The target is Fe2+ transport system protein A (FeoA) from Hydrogenophilus thermoluteolus. Its site is a stretch of beta sheet and loops, rich in arginine and histidine, beside a largely nonpolar helical patch.

Target sequence: MIAVTQTHRSVEPSVEQTTQPLWQLAQGASAILAAIEGSDAERLRLLHLGFLPGRRVRMAHHRANHCVVQVGCSRYALAKAVADRIQVVILAGGNEERQ

Starting minibinder, 84 residues: MSLRELLDRLAREALREGGFDPDVPLEYPELITEDGDELVYIAEAADPNGEEQPYVLIEISPGGITVEAYDENDEERATLRYPV

Nothing here has been made or tested: the structures and binding effects are all predictions.

At the start, binder I32 hydrogen-bonds through its backbone to target A77 and A79, while binder V40, I42 and L57 cover the target's sheet. Binder E59, E68 and D74 pair with target arginines. Each trial mutates the reference, the best design so far, beginning with this one.

Would you expect L31M with E44Q to help this binder engage the target? Yes, the predicted gain is large. Loop residue L31 only grazes target R45, whereas the longer, flexible methionine lies against target H66, A77 and A79. On the binder's second strand, Q44 keeps the glutamate's hydrogen bond to the target R75 backbone and adds contact with target S74. Either mutation could be responsible, and both enter the reference.

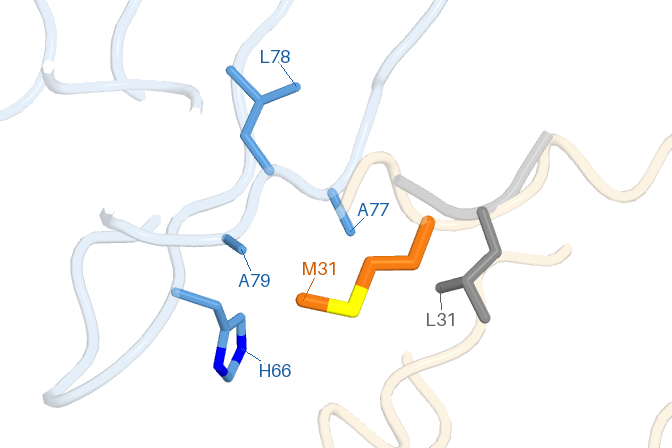
L31M beside target H66, A77, L78 and A79, with the old side chain gray, the new one orange and target residues blue. Only one of the repeated predictions is pictured each time, with dashes for its possible hydrogen bonds; the description keeps to bonds found in a majority of the models.

Is the E59L variant a poorer binder than the reference? Yes, it is predicted to be much poorer. E59, on the third strand, forms a salt bridge with target R63. Leucine has no charge to offer and only brushes target R63 and H66, while binder M31 loses contact with target A77 and A79. The missing charge pair is a likely cause.

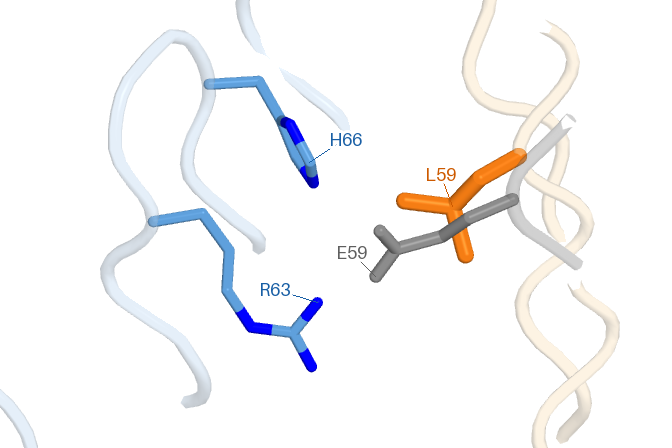
E59L with target R63 and H66.

What is the predicted effect of I42L with L57A on binding? Strongly negative. On the second strand, leucine keeps the isoleucine's contacts with target R75, Y76 and A77 and also reaches V68. On the third, alanine gives up L57's contacts with target H61 and V68. That lost nonpolar cover may explain the drop, though the two mutations are not separated.

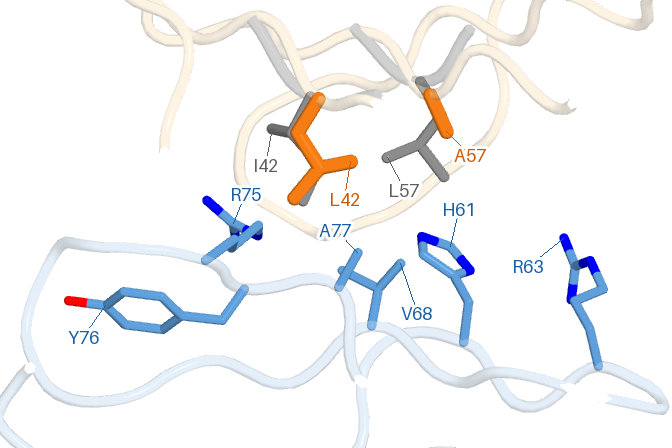
I42L and L57A with target H61, R63, V68, R75, Y76 and A77.

Should E59Y help the binder engage? No, it is expected to hinder engagement. Tyrosine rests against target H66 but loses the salt bridge to target R63. An aromatic contact apparently does not repay the lost charge.

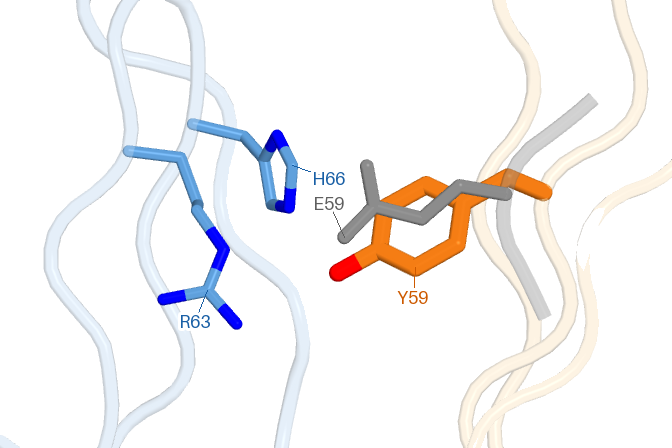
E59Y with target R63 and H66.

Does I42Y with Q44K make a poorer binder? Yes, a far poorer one by prediction, with no reliable placement on the target. In the reference, these second-strand residues cover target S74 through A77. Tyrosine may be too bulky there, and lysine brings positive charge toward target R75, but without a trustworthy structure both explanations are guesses.

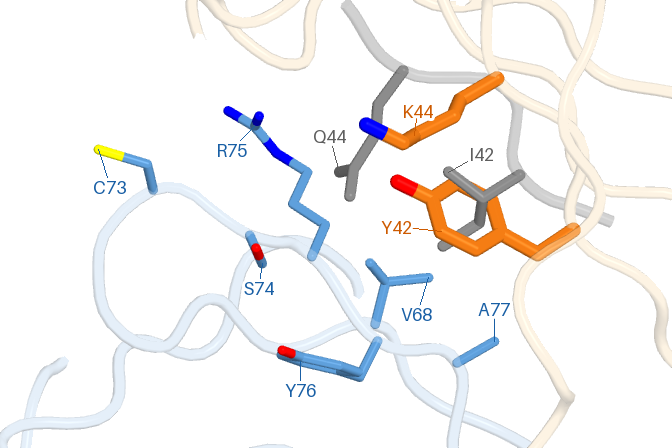
I42Y and Q44K with target V68, C73, S74, R75, Y76 and A77.

What is the computed effect of D35K? Negative. Neither aspartate nor lysine makes a lasting target contact from this loop position, so the contacts do not explain the result. Reversing a charge near an arginine-rich surface might matter at longer range.

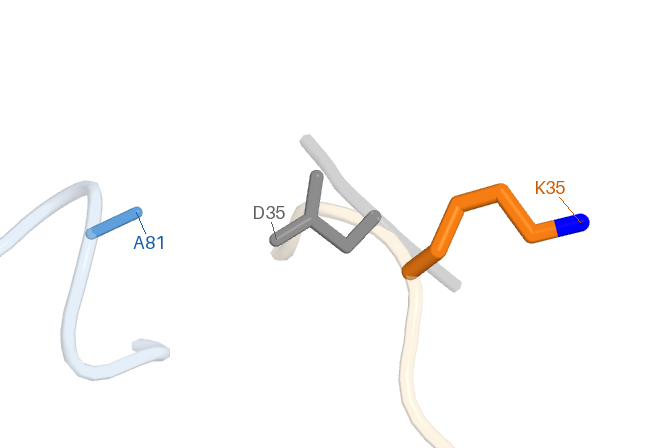
D35K with target A81.

Would you expect T33G to improve engagement? Yes, the prediction is that it helps. This loop threonine skims target R45, A79 and V82, and glycine still skims the last two. Elsewhere, binder M31 gains contact with target L78 and binder E59 hydrogen-bonds to target H66, though a few other contacts disappear. Glycine's backbone freedom may let the loop settle better. T33G joins the reference.

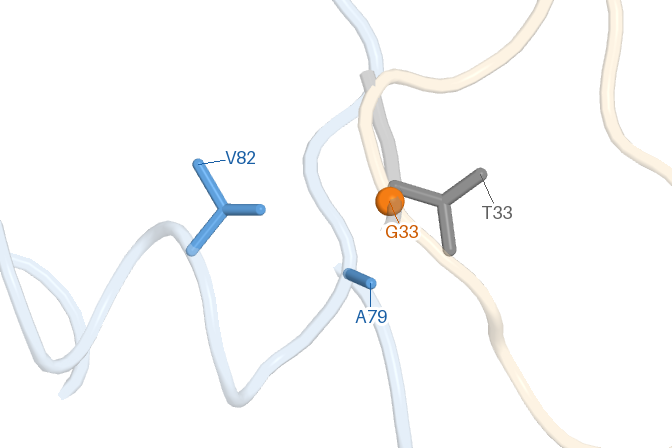
T33G with target A79 and V82.

Is the variant with I42W and E59Q a poorer binder? Yes, it is predicted to be far poorer, and no dependable complex emerges. Tryptophan is much larger than the isoleucine nestled among target V68, R75, Y76 and A77. Glutamine can hydrogen-bond but cannot keep E59's salt bridge to target R63. Either change could be damaging.

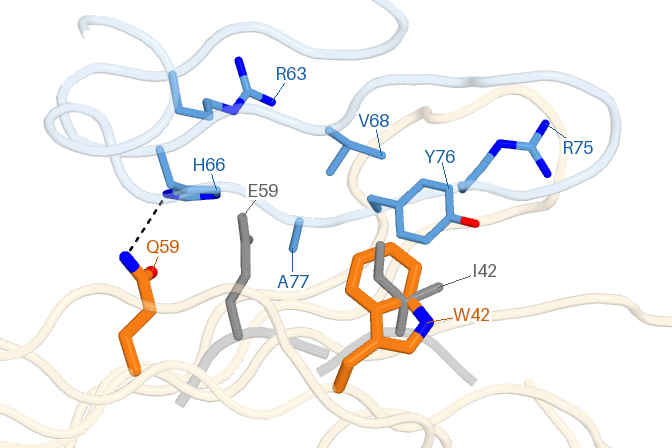
I42W and E59Q with target R63, H66, V68, R75, Y76 and A77.

What is the modelled effect of Q44E with Y70F? Negative. Glutamate at 44 keeps the hydrogen bond to the target R75 backbone. On the fourth strand, phenylalanine stays against target H61 but lacks the hydroxyl that bonds to target R63. That bond is the visible loss, yet this trial cannot tell which mutation is costly.

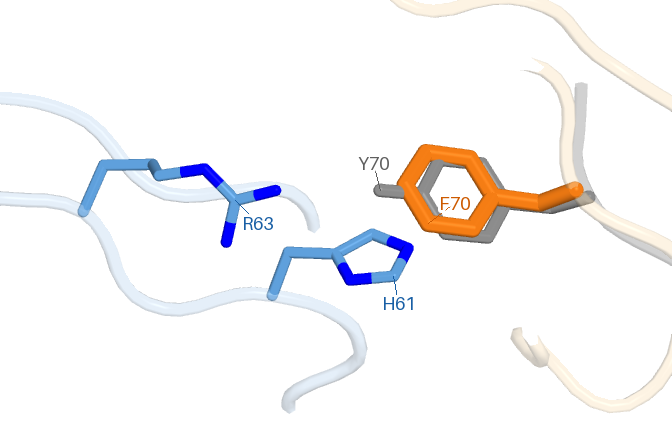
Y70F with target H61 and R63.

Should I42F help the binder engage? No, it is expected to hinder engagement severely. Phenylalanine retains target V68 and R75 but loses Y76 and A77, and binder M31 and E38 lose contacts too. This single mutation suggests that a rigid ring fits poorly where the compact, branched isoleucine sits.

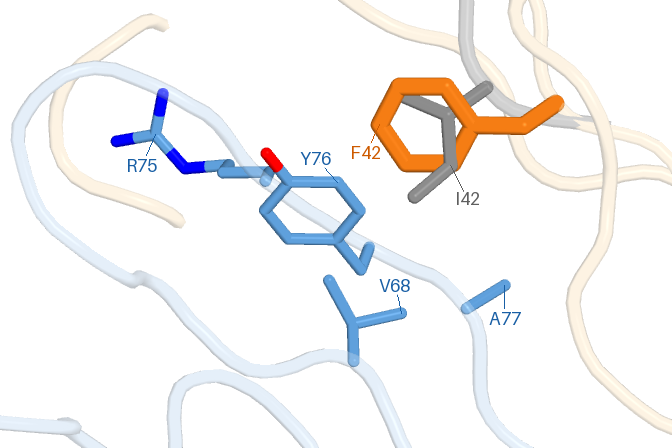
I42F with target V68, R75, Y76 and A77.

Is I42F combined with E52M a poorer binder than the reference? Yes, a much poorer one in the prediction. F42 again misses target Y76 and A77. In a binder loop, M52 trades a hydrogen bond to target Q70 for packing against target Q70 and C73. These contacts do not rescue the design, and I42F alone already causes a large drop.

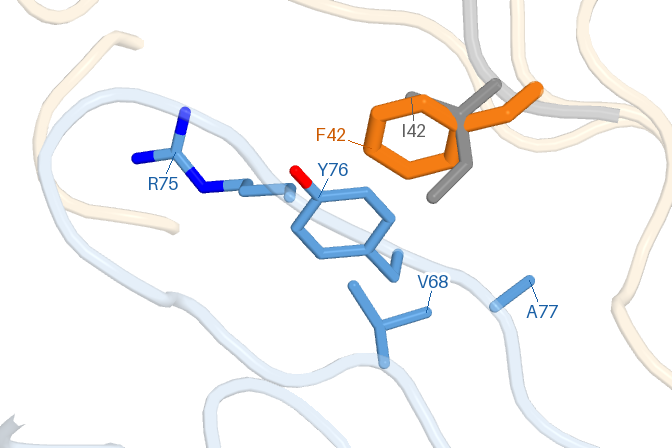
I42F with target V68, R75, Y76 and A77.

What is the predicted effect of E38R with E59R? Strongly negative, leaving no credible binding arrangement. In the reference, loop residue E38 and strand residue E59 both hydrogen-bond to target H66, and E59 also pairs with target R63. Arginines there would plausibly turn attraction into repulsion.

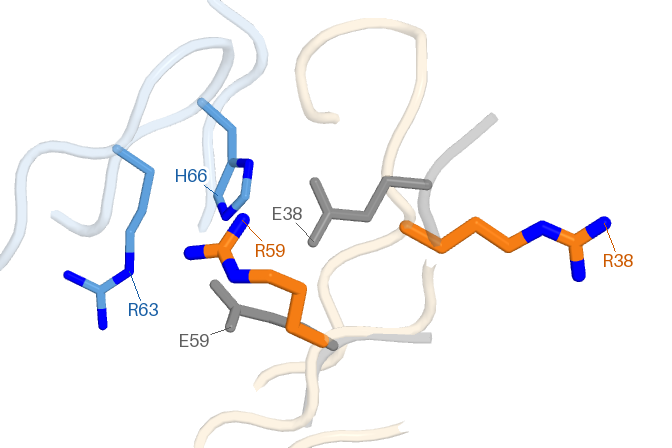
E59R and E38R with target R63 and H66, the variant overlaid on the earlier design's pose.

Would you expect P29N with I32E to aid engagement? Yes, it should help, according to the prediction. Position 29, on the first strand, has no stable target contact either way. In the loop, E32 gives up the isoleucine's contacts with target L46 and V82 but keeps L49, L78 and the backbone bonds to A77 and A79. It also forms a salt bridge with target R45. That charge pair is an appealing explanation, although replacing proline could also matter. Both mutations enter the reference.

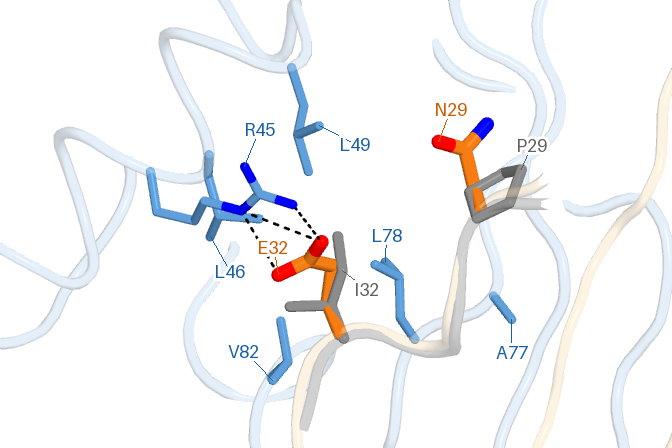
I32E and P29N with target R45, L46, L49, A77, L78 and V82.

Is the Y70F variant a poorer binder? No, it is predicted to be about equivalent. The ring still meets target H61, and the lost hydrogen bond to target R63 seems dispensable. This points toward Q44E as the cost in the earlier pairing, though the reference has since changed. The reference keeps Y70.

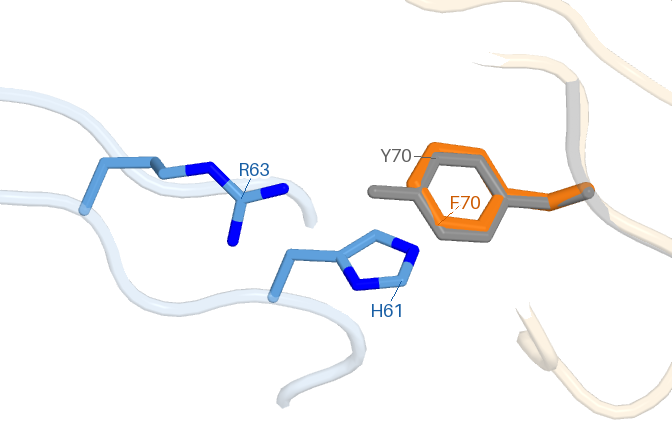
Y70F with target H61 and R63.

What is the computed effect of E59W? Negative. Tryptophan lies against target R63 and H66 but forms neither the salt bridge nor the hydrogen bond. Binder I42 also loses target V68, Y76 and A77. As with leucine and tyrosine, contact alone seems a poor substitute for the acid.

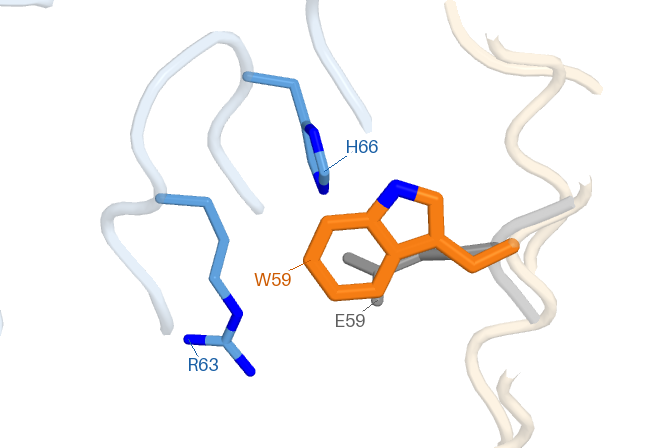
E59W with target R63 and H66.

Should E52V with T66I help the binder engage? No, predicted engagement seems unaffected. E52 has no persistent contact in this reference, while valine touches target Q70 and C73, and binder P48 also reaches C73. Binder position 66, on the fourth strand, stays clear of the target either way. The added contacts bring no evident benefit, and neither mutation is kept.

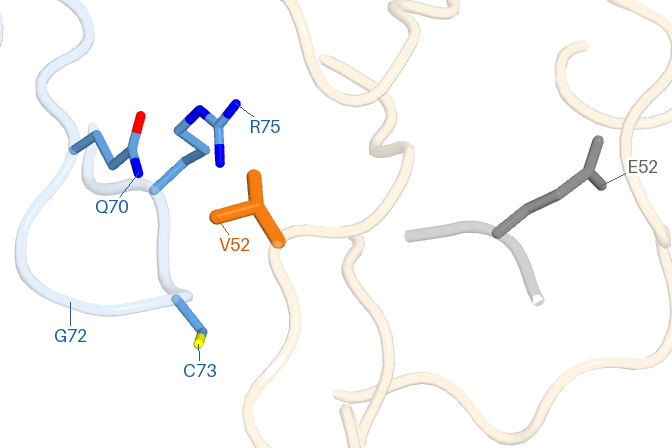
E52V with target Q70, G72, C73 and R75, the old binder overlaid on the new pose.

Does T79R make a poorer binder? No, a roughly equivalent one by prediction. The threonine, on the fifth strand, has no regular target contact. Arginine brings a like charge near target R63, apparently at little cost, perhaps because its flexible side chain can turn toward solvent. It is not kept.

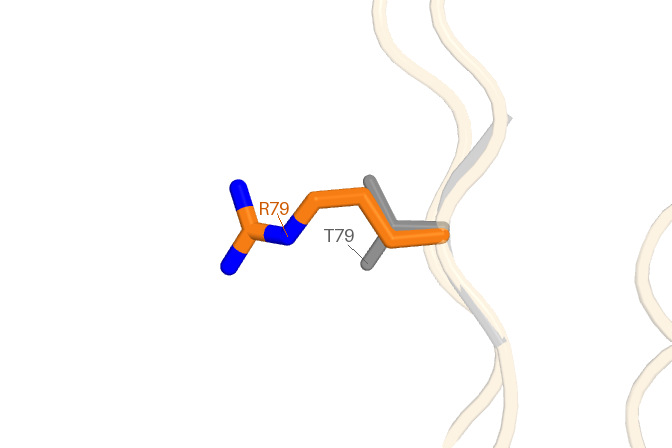
T79R, with no target residue close enough to be drawn.

The best design overall carries P29N, L31M, I32E, T33G and E44Q. It is predicted to bind far better than the start, with a confidently modelled interface.

Final sequence: MSLRELLDRLAREALREGGFDPDVPLEYNEMEGEDGDELVYIAQAADPNGEEQPYVLIEISPGGITVEAYDENDEERATLRYPV

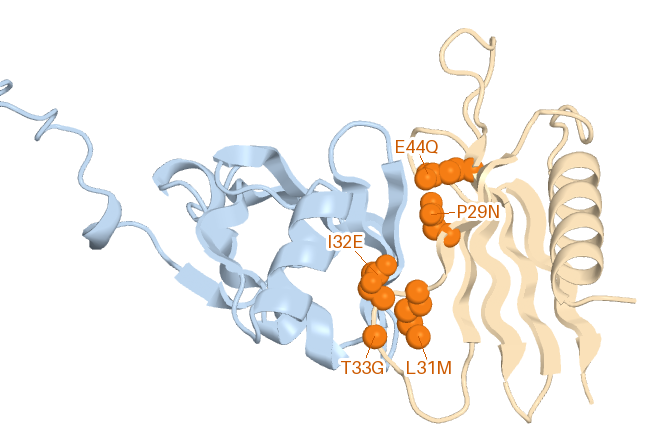
The final complex, with the target pale blue, the binder pale orange and side chains that differ from the start as orange spheres.

The predictions favor a binder loop that follows target A77 to A79, with methionine at 31, backbone hydrogen bonds from 32 and glycine at 33. Glutamate at 32 suits target R45, although its benefit, like that of M31 and Q44, appears only in a paired trial. Across the sheet, they favor compact nonpolar side chains, chiefly I42 against target V68 and R75 to A77, flanked by binder V40 and L57, with glutamine at 44 bonding to the target R75 backbone.

Around the target's arginines they favor acids, most clearly binder E59 facing R63, with binder E68 and D74 keeping their salt bridges in the final design. Binder position 70 accepts either tyrosine or phenylalanine against target H61, and extra nonpolar contact from 52 offers no clear gain. The changes they disfavor are aromatic rings at 42, loss of the acid at 59, lysine at 35 and, less certainly, shrinking L57 or placing positive charges at 38 and 44.